# Side-chain swaps in a nanobody against a bacterial PIN domain-containing protein

Target, a bacterial PIN domain-containing protein: MKLLLDTHALLWWLSDNPTIREEAKKAIASADNLVFVSAVSAWEISMKRAMGKLTAPENISEALVANLFQPLPISVEHGEKVGKLPSYHKDPFDRMLIAQALSENLIVVTRDSQFAPYGLDILRA

Starting nanobody, numbered sequentially along its chain: QLQLVESGGGLVQAGGSMRLSCAASRNDDSILYGWHRQAPGKQRELVAKILGDSTGYADSVKGRFTISRDNTKNTVYLQMNSLKVEDTAVYYCAAGFRSGFTAYWGQGTQVTVSS

All structures and binding outcomes here are computed predictions, not measurements.

## Gly96→Gln

Gly96, in the binder's CDR3, only grazes target Ala66. If you tried Gly96→Gln, what outcome for binding would you anticipate?

Result: A predicted decline. The variant cannot be placed reliably on the target, so crowding by glutamine is only a guess. The starting design remains the parent, the best design so far, on which the next swap is made.

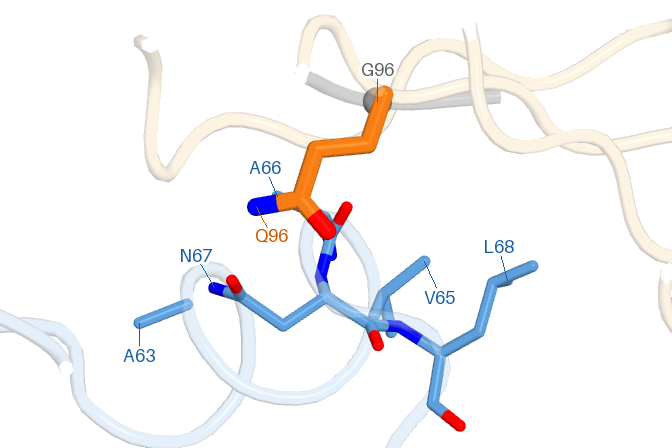
Gly96→Gln laid onto the parent's pose, with the old residue gray, the new one orange and target residues, including Ala66 and Asn67, blue. Dashes in these pictures mark polar contacts in a single prediction; the text follows the consensus of the predictions, so the two can differ.

## Gly56→Val

In CDR2, the backbone of Gly56 hydrogen-bonds to the backbone of target Ala31. How would Gly56→Val change the interaction?

Result: It is predicted to weaken it. No dependable pose emerges, but a branched side chain may hinder the close approach that two backbones need in order to pair. Glycine stays.

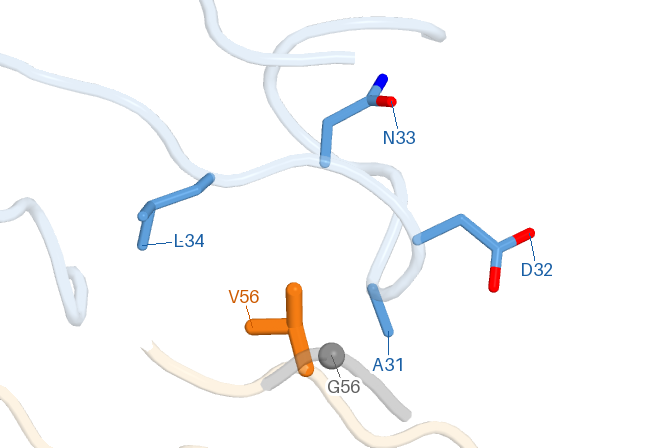
Gly56→Val beside target Ala31, Asp32, Asn33 and Leu34.

## Ser54→Asp

Ser54 of CDR2 rests against Ala31 in a target loop. Does the Ser54→Asp variant outperform the parent in binding?

Result: No, predicted performance is on par. The variant's placement is uncertain, leaving it unclear what the added negative charge does. The swap is not carried forward.

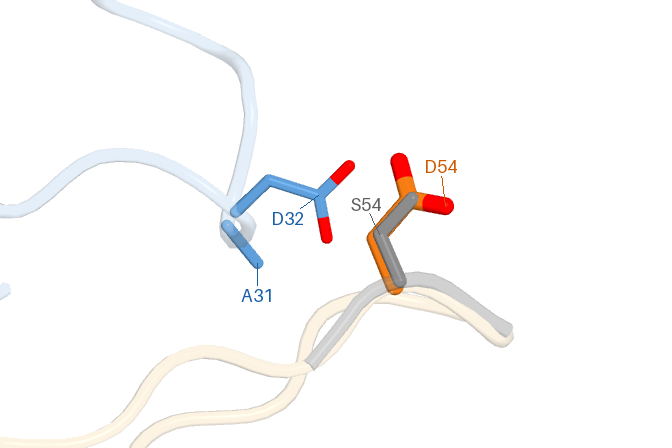
Ser54→Asp with target Ala31 and Asp32.

## Leu51→Gly

Leu51, also in CDR2, makes only glancing contact with target Ala29 and Ala31. Would the Leu51→Gly variant bind more weakly than the parent, or more strongly?

Result: Much more strongly, by prediction. Gly51 just brushes target Ala31, so new contacts do not explain the gain. Removing the leucine may relieve crowding or let CDR2 adopt a better-fitting shape. This variant becomes the parent.

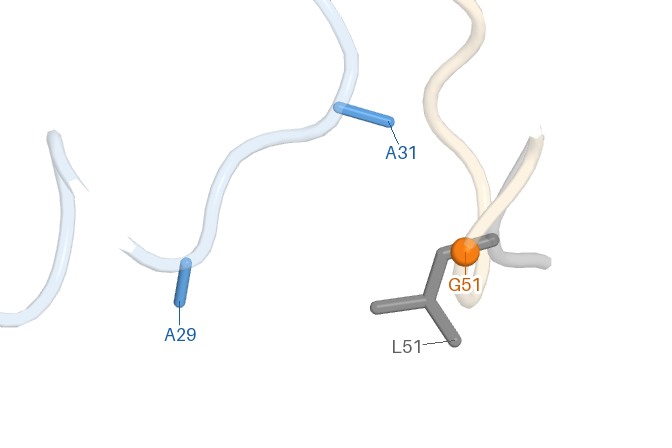
Leu51→Gly near target Ala29 and Ala31.

## Lys49→Trp

Lys49 of CDR2 lies against target Ala31 and Leu68 and hydrogen-bonds to the target backbone at Asn33 and Leu68. What would you anticipate from Lys49→Trp?

Result: A decline in predicted binding. Tryptophan contacts target Ala31, Leu34 and Leu68 and bonds to the Ala31 backbone, but both of lysine's hydrogen bonds disappear. The binder also loses Gly56's bond to target Ala31, Asp59's salt bridge to target Lys2 and Ala103's contact with target Ala66. Accommodating the ring seems to disturb the wider interface, and Lys49 stays.

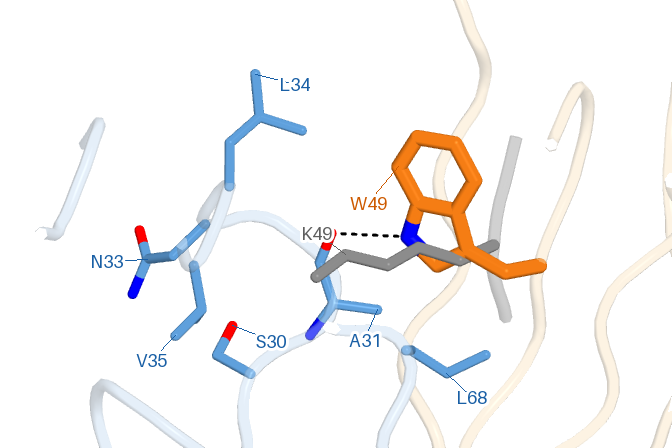
Lys49→Trp among target Ala31, Asn33, Leu34 and Leu68.

## Lys49→Asn

The binder's Lys49 links two target loops through the backbones of Asn33 and Leu68. How would Lys49→Asn change the interaction?

Result: It is expected to weaken it. Asn49 hydrogen-bonds to target Gln70 instead, and the nanobody sits in a different pose. Asparagine is polar but probably too short to reproduce lysine's link. The parent is unchanged.

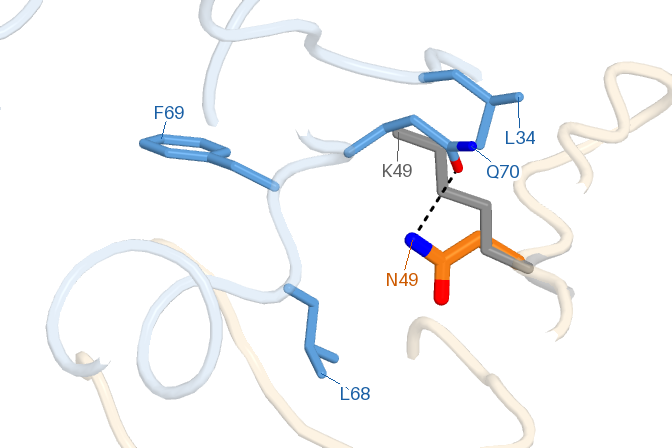
Lys49→Asn with the parent laid onto the new pose, near target Leu34, Leu68 and Gln70.

## Lys49→Tyr

Lys49→Tyr puts a hydroxyl-bearing ring where the binder's lysine meets target Ala31, Asn33 and Leu68. Does this variant outperform the parent?

Result: No, it is predicted to underperform by a wide margin and is set aside. There is no trustworthy pose to inspect. A rigid ring plausibly cannot present a hydrogen-bond donor where flexible lysine does.

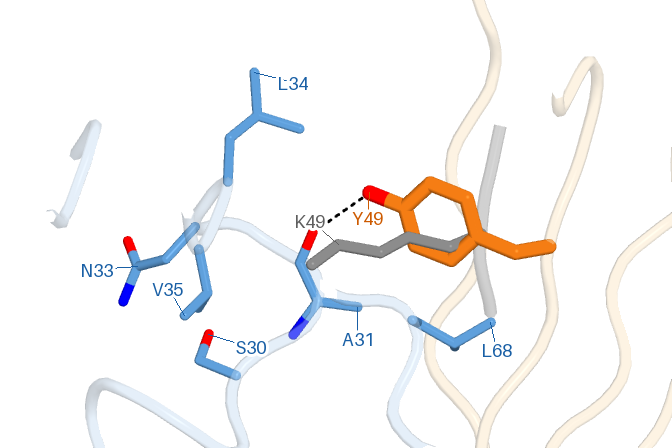
Lys49→Tyr with target Ala31, Asn33, Leu34 and Leu68.

## Thr102→Ser

Thr102 in CDR3 lightly touches Glu62 and Ala66 on a target helix. Would the Thr102→Ser variant bind more weakly or more strongly?

Result: Far more weakly, the prediction says. Serine makes the same faint contacts, so they do not account for the drop. Threonine's branched side chain may help hold CDR3 in shape, and it is retained.

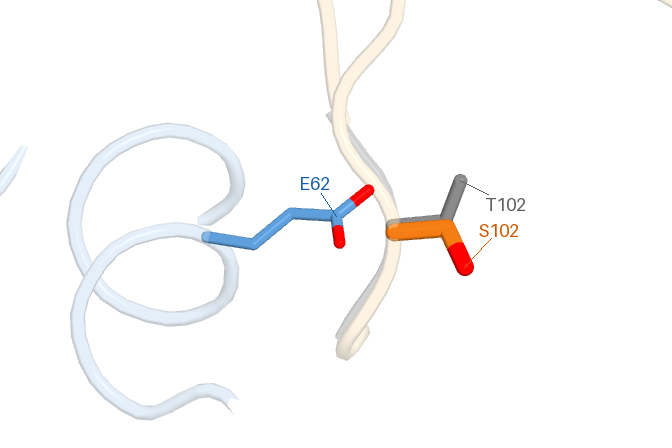
Thr102→Ser next to target Glu62.

## Leu32→Trp

Leu32 in the binder's CDR1 nestles against target Asn67 and Leu68. If you tried Leu32→Trp, what would you expect?

Result: A large decline in computed binding, with no reliable pose. Both residues are hydrophobic, so the likely trouble is fitting a broad double ring into a space that suits leucine. Leu32 stays.

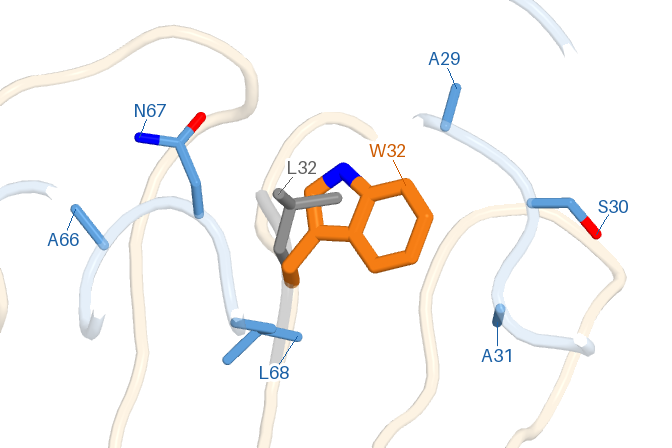
Leu32→Trp with target Ala31, Asn67 and Leu68.

## Ser54→Phe

The binder's small, polar Ser54 sits against target Ala31. How would Ser54→Phe change the interaction?

Result: It is predicted to weaken it greatly, and the swap is dropped. The variant's position on the target is unresolved. A bulky nonpolar ring may be a poor match for a loop that also carries target Ser30 and Asp32.

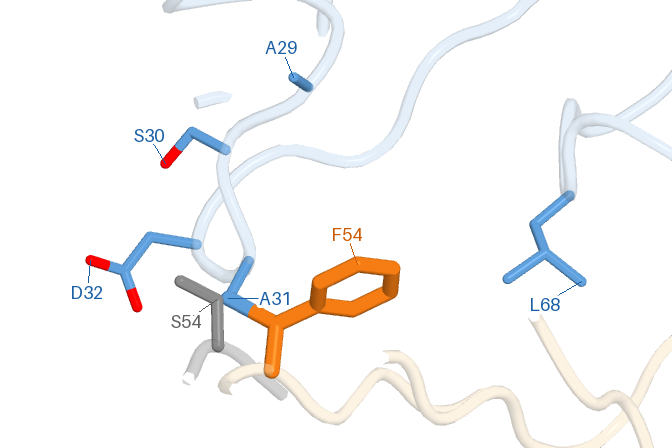
Ser54→Phe beside target Ser30, Ala31 and Asp32.

## Ala103→Leu

Ala103 of CDR3 makes a backbone hydrogen bond to target Glu62 and fits against target Val65 and Ala66. Is it fair to say that Ala103→Leu outperforms the parent?

Result: No, its predicted binding is far poorer. No pose can be assigned with confidence, but a backbone held so near the target helix probably leaves room for little more than a methyl group. Alanine is kept.

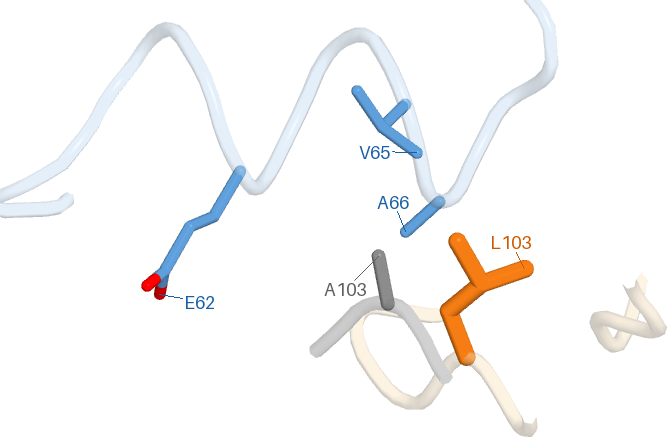
Ala103→Leu with target Glu62, Val65 and Ala66.

## Ser54→Asn

Ser54→Asn replaces the binder's hydroxyl beside target Ala31 with a neutral amide. Would this variant bind more weakly than the parent, or more strongly?

Result: More weakly, as modelled. Asn54 touches both Ala31 and Asp32 of the target, so the loss is not for want of contact. The amide may give up water without gaining a hydrogen bond in return. The parent stands.

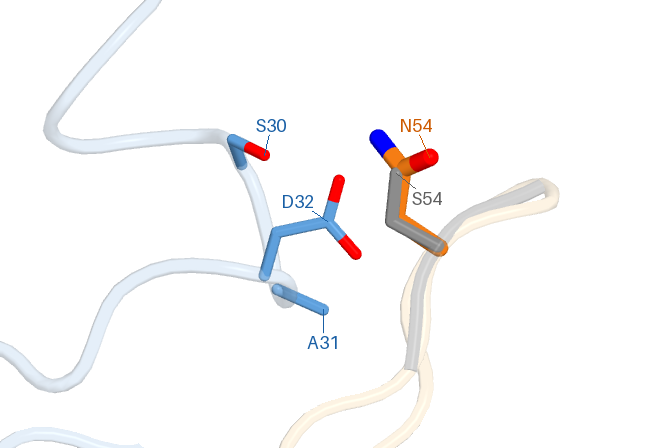
Ser54→Asn near target Ser30, Ala31 and Asp32.

## Ser54→Lys

Ser54→Lys places a long, positively charged side chain where the binder's serine meets target Ala31. What outcome would you anticipate?

Result: A predicted improvement. Lys54 keeps the Ala31 contact and forms a salt bridge with target Asp32. That pairing, which aspartate, phenylalanine and asparagine cannot offer, is the likely benefit. Charge may not be everything, since aspartate carried no clear penalty in the earlier parent. The new parent has Gly51 and Lys54.

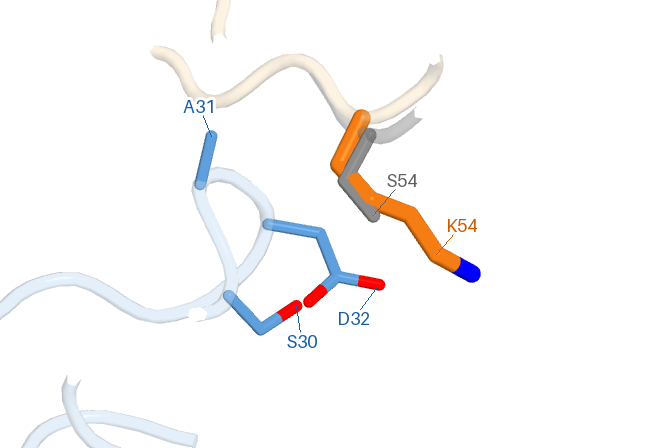
Ser54→Lys alongside target Ser30, Ala31 and Asp32.

## Phe101→Leu

Phe101 in CDR3 covers a nonpolar patch formed by target Leu14 and Pro57. How would Phe101→Leu change the interaction?

Result: It is predicted to strengthen it. Leucine meets the same two residues, while binder Ala103 loses its packing against target Glu62. The contacts alone do not explain the gain, though leucine may fit the patch more comfortably than a flat ring. Leu101 joins Gly51 and Lys54 in the parent.

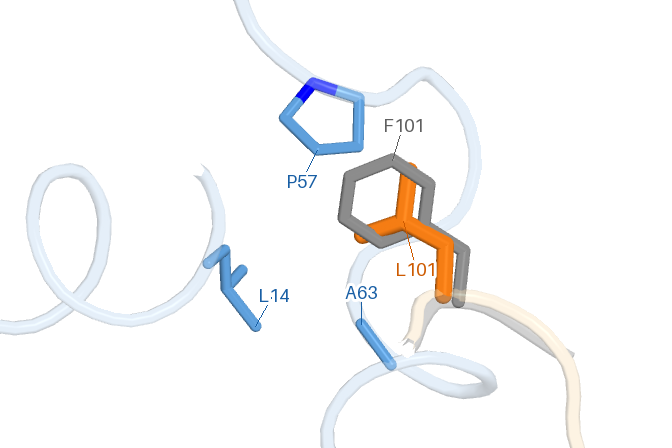
Phe101→Leu with target Leu14, Pro57 and Ala63.

## Lys49→Tyr alongside Lys54 and Leu101

In this parent, Lys49 still touches target Ala31 and Leu68 and bonds to the backbones of target Asn33 and Leu68. Does Lys49→Tyr outperform the parent in this setting?

Result: No, it is computed to fall far short. Tyrosine keeps the packing but trades lysine's two hydrogen bonds for one to the target's Ala31 backbone. Binder Gly56 loses its own bond to that backbone, as it did with tryptophan, which suggests that a ring here displaces it. Binder Leu46 and Lys54 also lose their packing against target Gln70 and Asp32, respectively. A new hydrogen bond from binder Trp105 to target Glu62 apparently cannot compensate, and Lys49 stays.

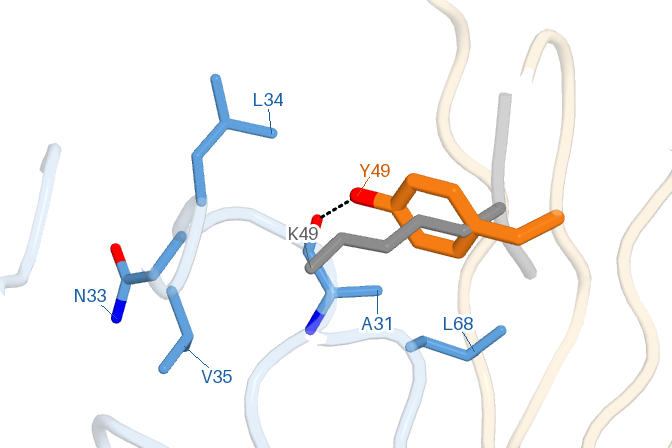
Lys49→Tyr among target Ala31, Asn33, Val35 and Leu68.

## Leu101→Ser

The binder's Leu101 leans on target Leu14 and Pro57. Would the Leu101→Ser variant bind more weakly or more strongly?

Result: More weakly, by prediction. Serine loses target Leu14 and only skims Pro57, Glu62, Ala63 and Ala66, although binder Ala103 regains its packing against target Glu62. A small polar side chain probably leaves the nonpolar patch uncovered. Leucine is retained.

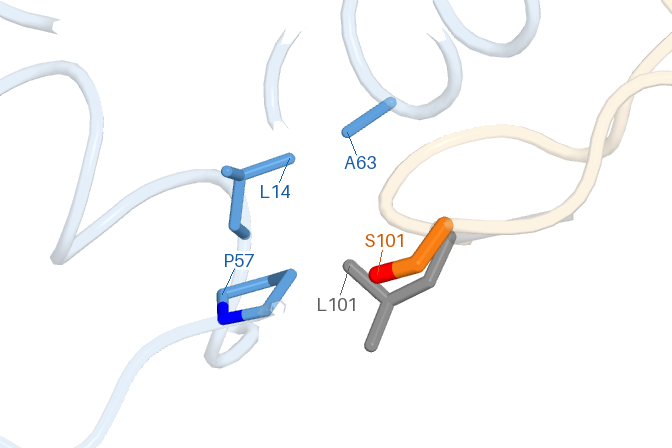
Leu101→Ser near target Leu14, Pro57 and Ala63.

## Leu101→Asn

Leu101→Asn exchanges the binder's leucine on target Leu14 and Pro57 for a polar residue of similar shape. What would you anticipate for binding?

Result: A steep predicted decline, so leucine stays. Asn101 keeps only the Pro57 contact. Binder Arg98 gains packing and a hydrogen bond to the backbone at target Ala29, but framework His36 and Leu46 lose their contacts with target Val65 and Gln70, respectively. An amide against a nonpolar surface is likely costly, and the scattered changes suggest that the binder shifts.

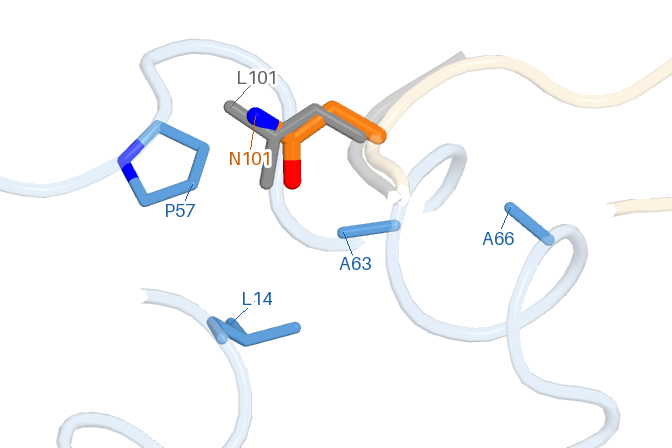
Leu101→Asn with target Leu14, Pro57, Ala63 and Ala66.

## Leu51→Gly, Ser54→Lys and Phe101→Leu together

The best design overall carries these three swaps. It is predicted to bind far better than the start, and its interface is modelled with confidence.

Final nanobody: QLQLVESGGGLVQAGGSMRLSCAASRNDDSILYGWHRQAPGKQRELVAKIGGDKTGYADSVKGRFTISRDNTKNTVYLQMNSLKVEDTAVYYCAAGFRSGLTAYWGQGTQVTVSS

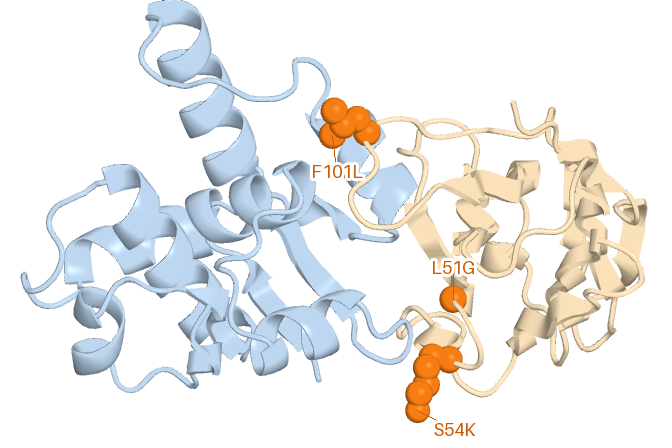
The whole final complex, with the target pale blue, the binder pale orange and the changed residues 51, 54 and 101 as orange spheres.

## What does this target want from a binder?

At the target loop around Ala31, the predictions favor glycines and lysines in CDR2. Binder Lys49 reaches the backbones of target Asn33 and Leu68, which tryptophan, tyrosine and asparagine fail to do. Gly56 pairs with the target's Ala31 backbone, and glycine is much preferred to leucine at binder position 51. At position 54, lysine can pair with target Asp32, whereas asparagine and especially phenylalanine are disfavored.

On the target's Leu14 and Pro57, the predictions favor a hydrophobic residue at binder position 101, with leucine ahead of phenylalanine. Polar serine and asparagine both fall behind leucine.

Along the target stretch from Glu62 to Leu68, they favor keeping binder Ala103 small and Leu32 moderate in size, and retaining Thr102 despite its faint contacts. Binder Ser99 and Gly100 add backbone bonds to target Asn67. From the framework, His36 and Trp105 meet target Val65, Leu46 meets target Leu68 and Gln70, and Asp59 pairs with target Lys2, though no variant tests these supporting residues.

Overall, the predictions argue against adding bulk where the two proteins already lie close, including at binder Gly56, Gly96 and Ala103. They also caution against assuming that a residue with little contact has little effect.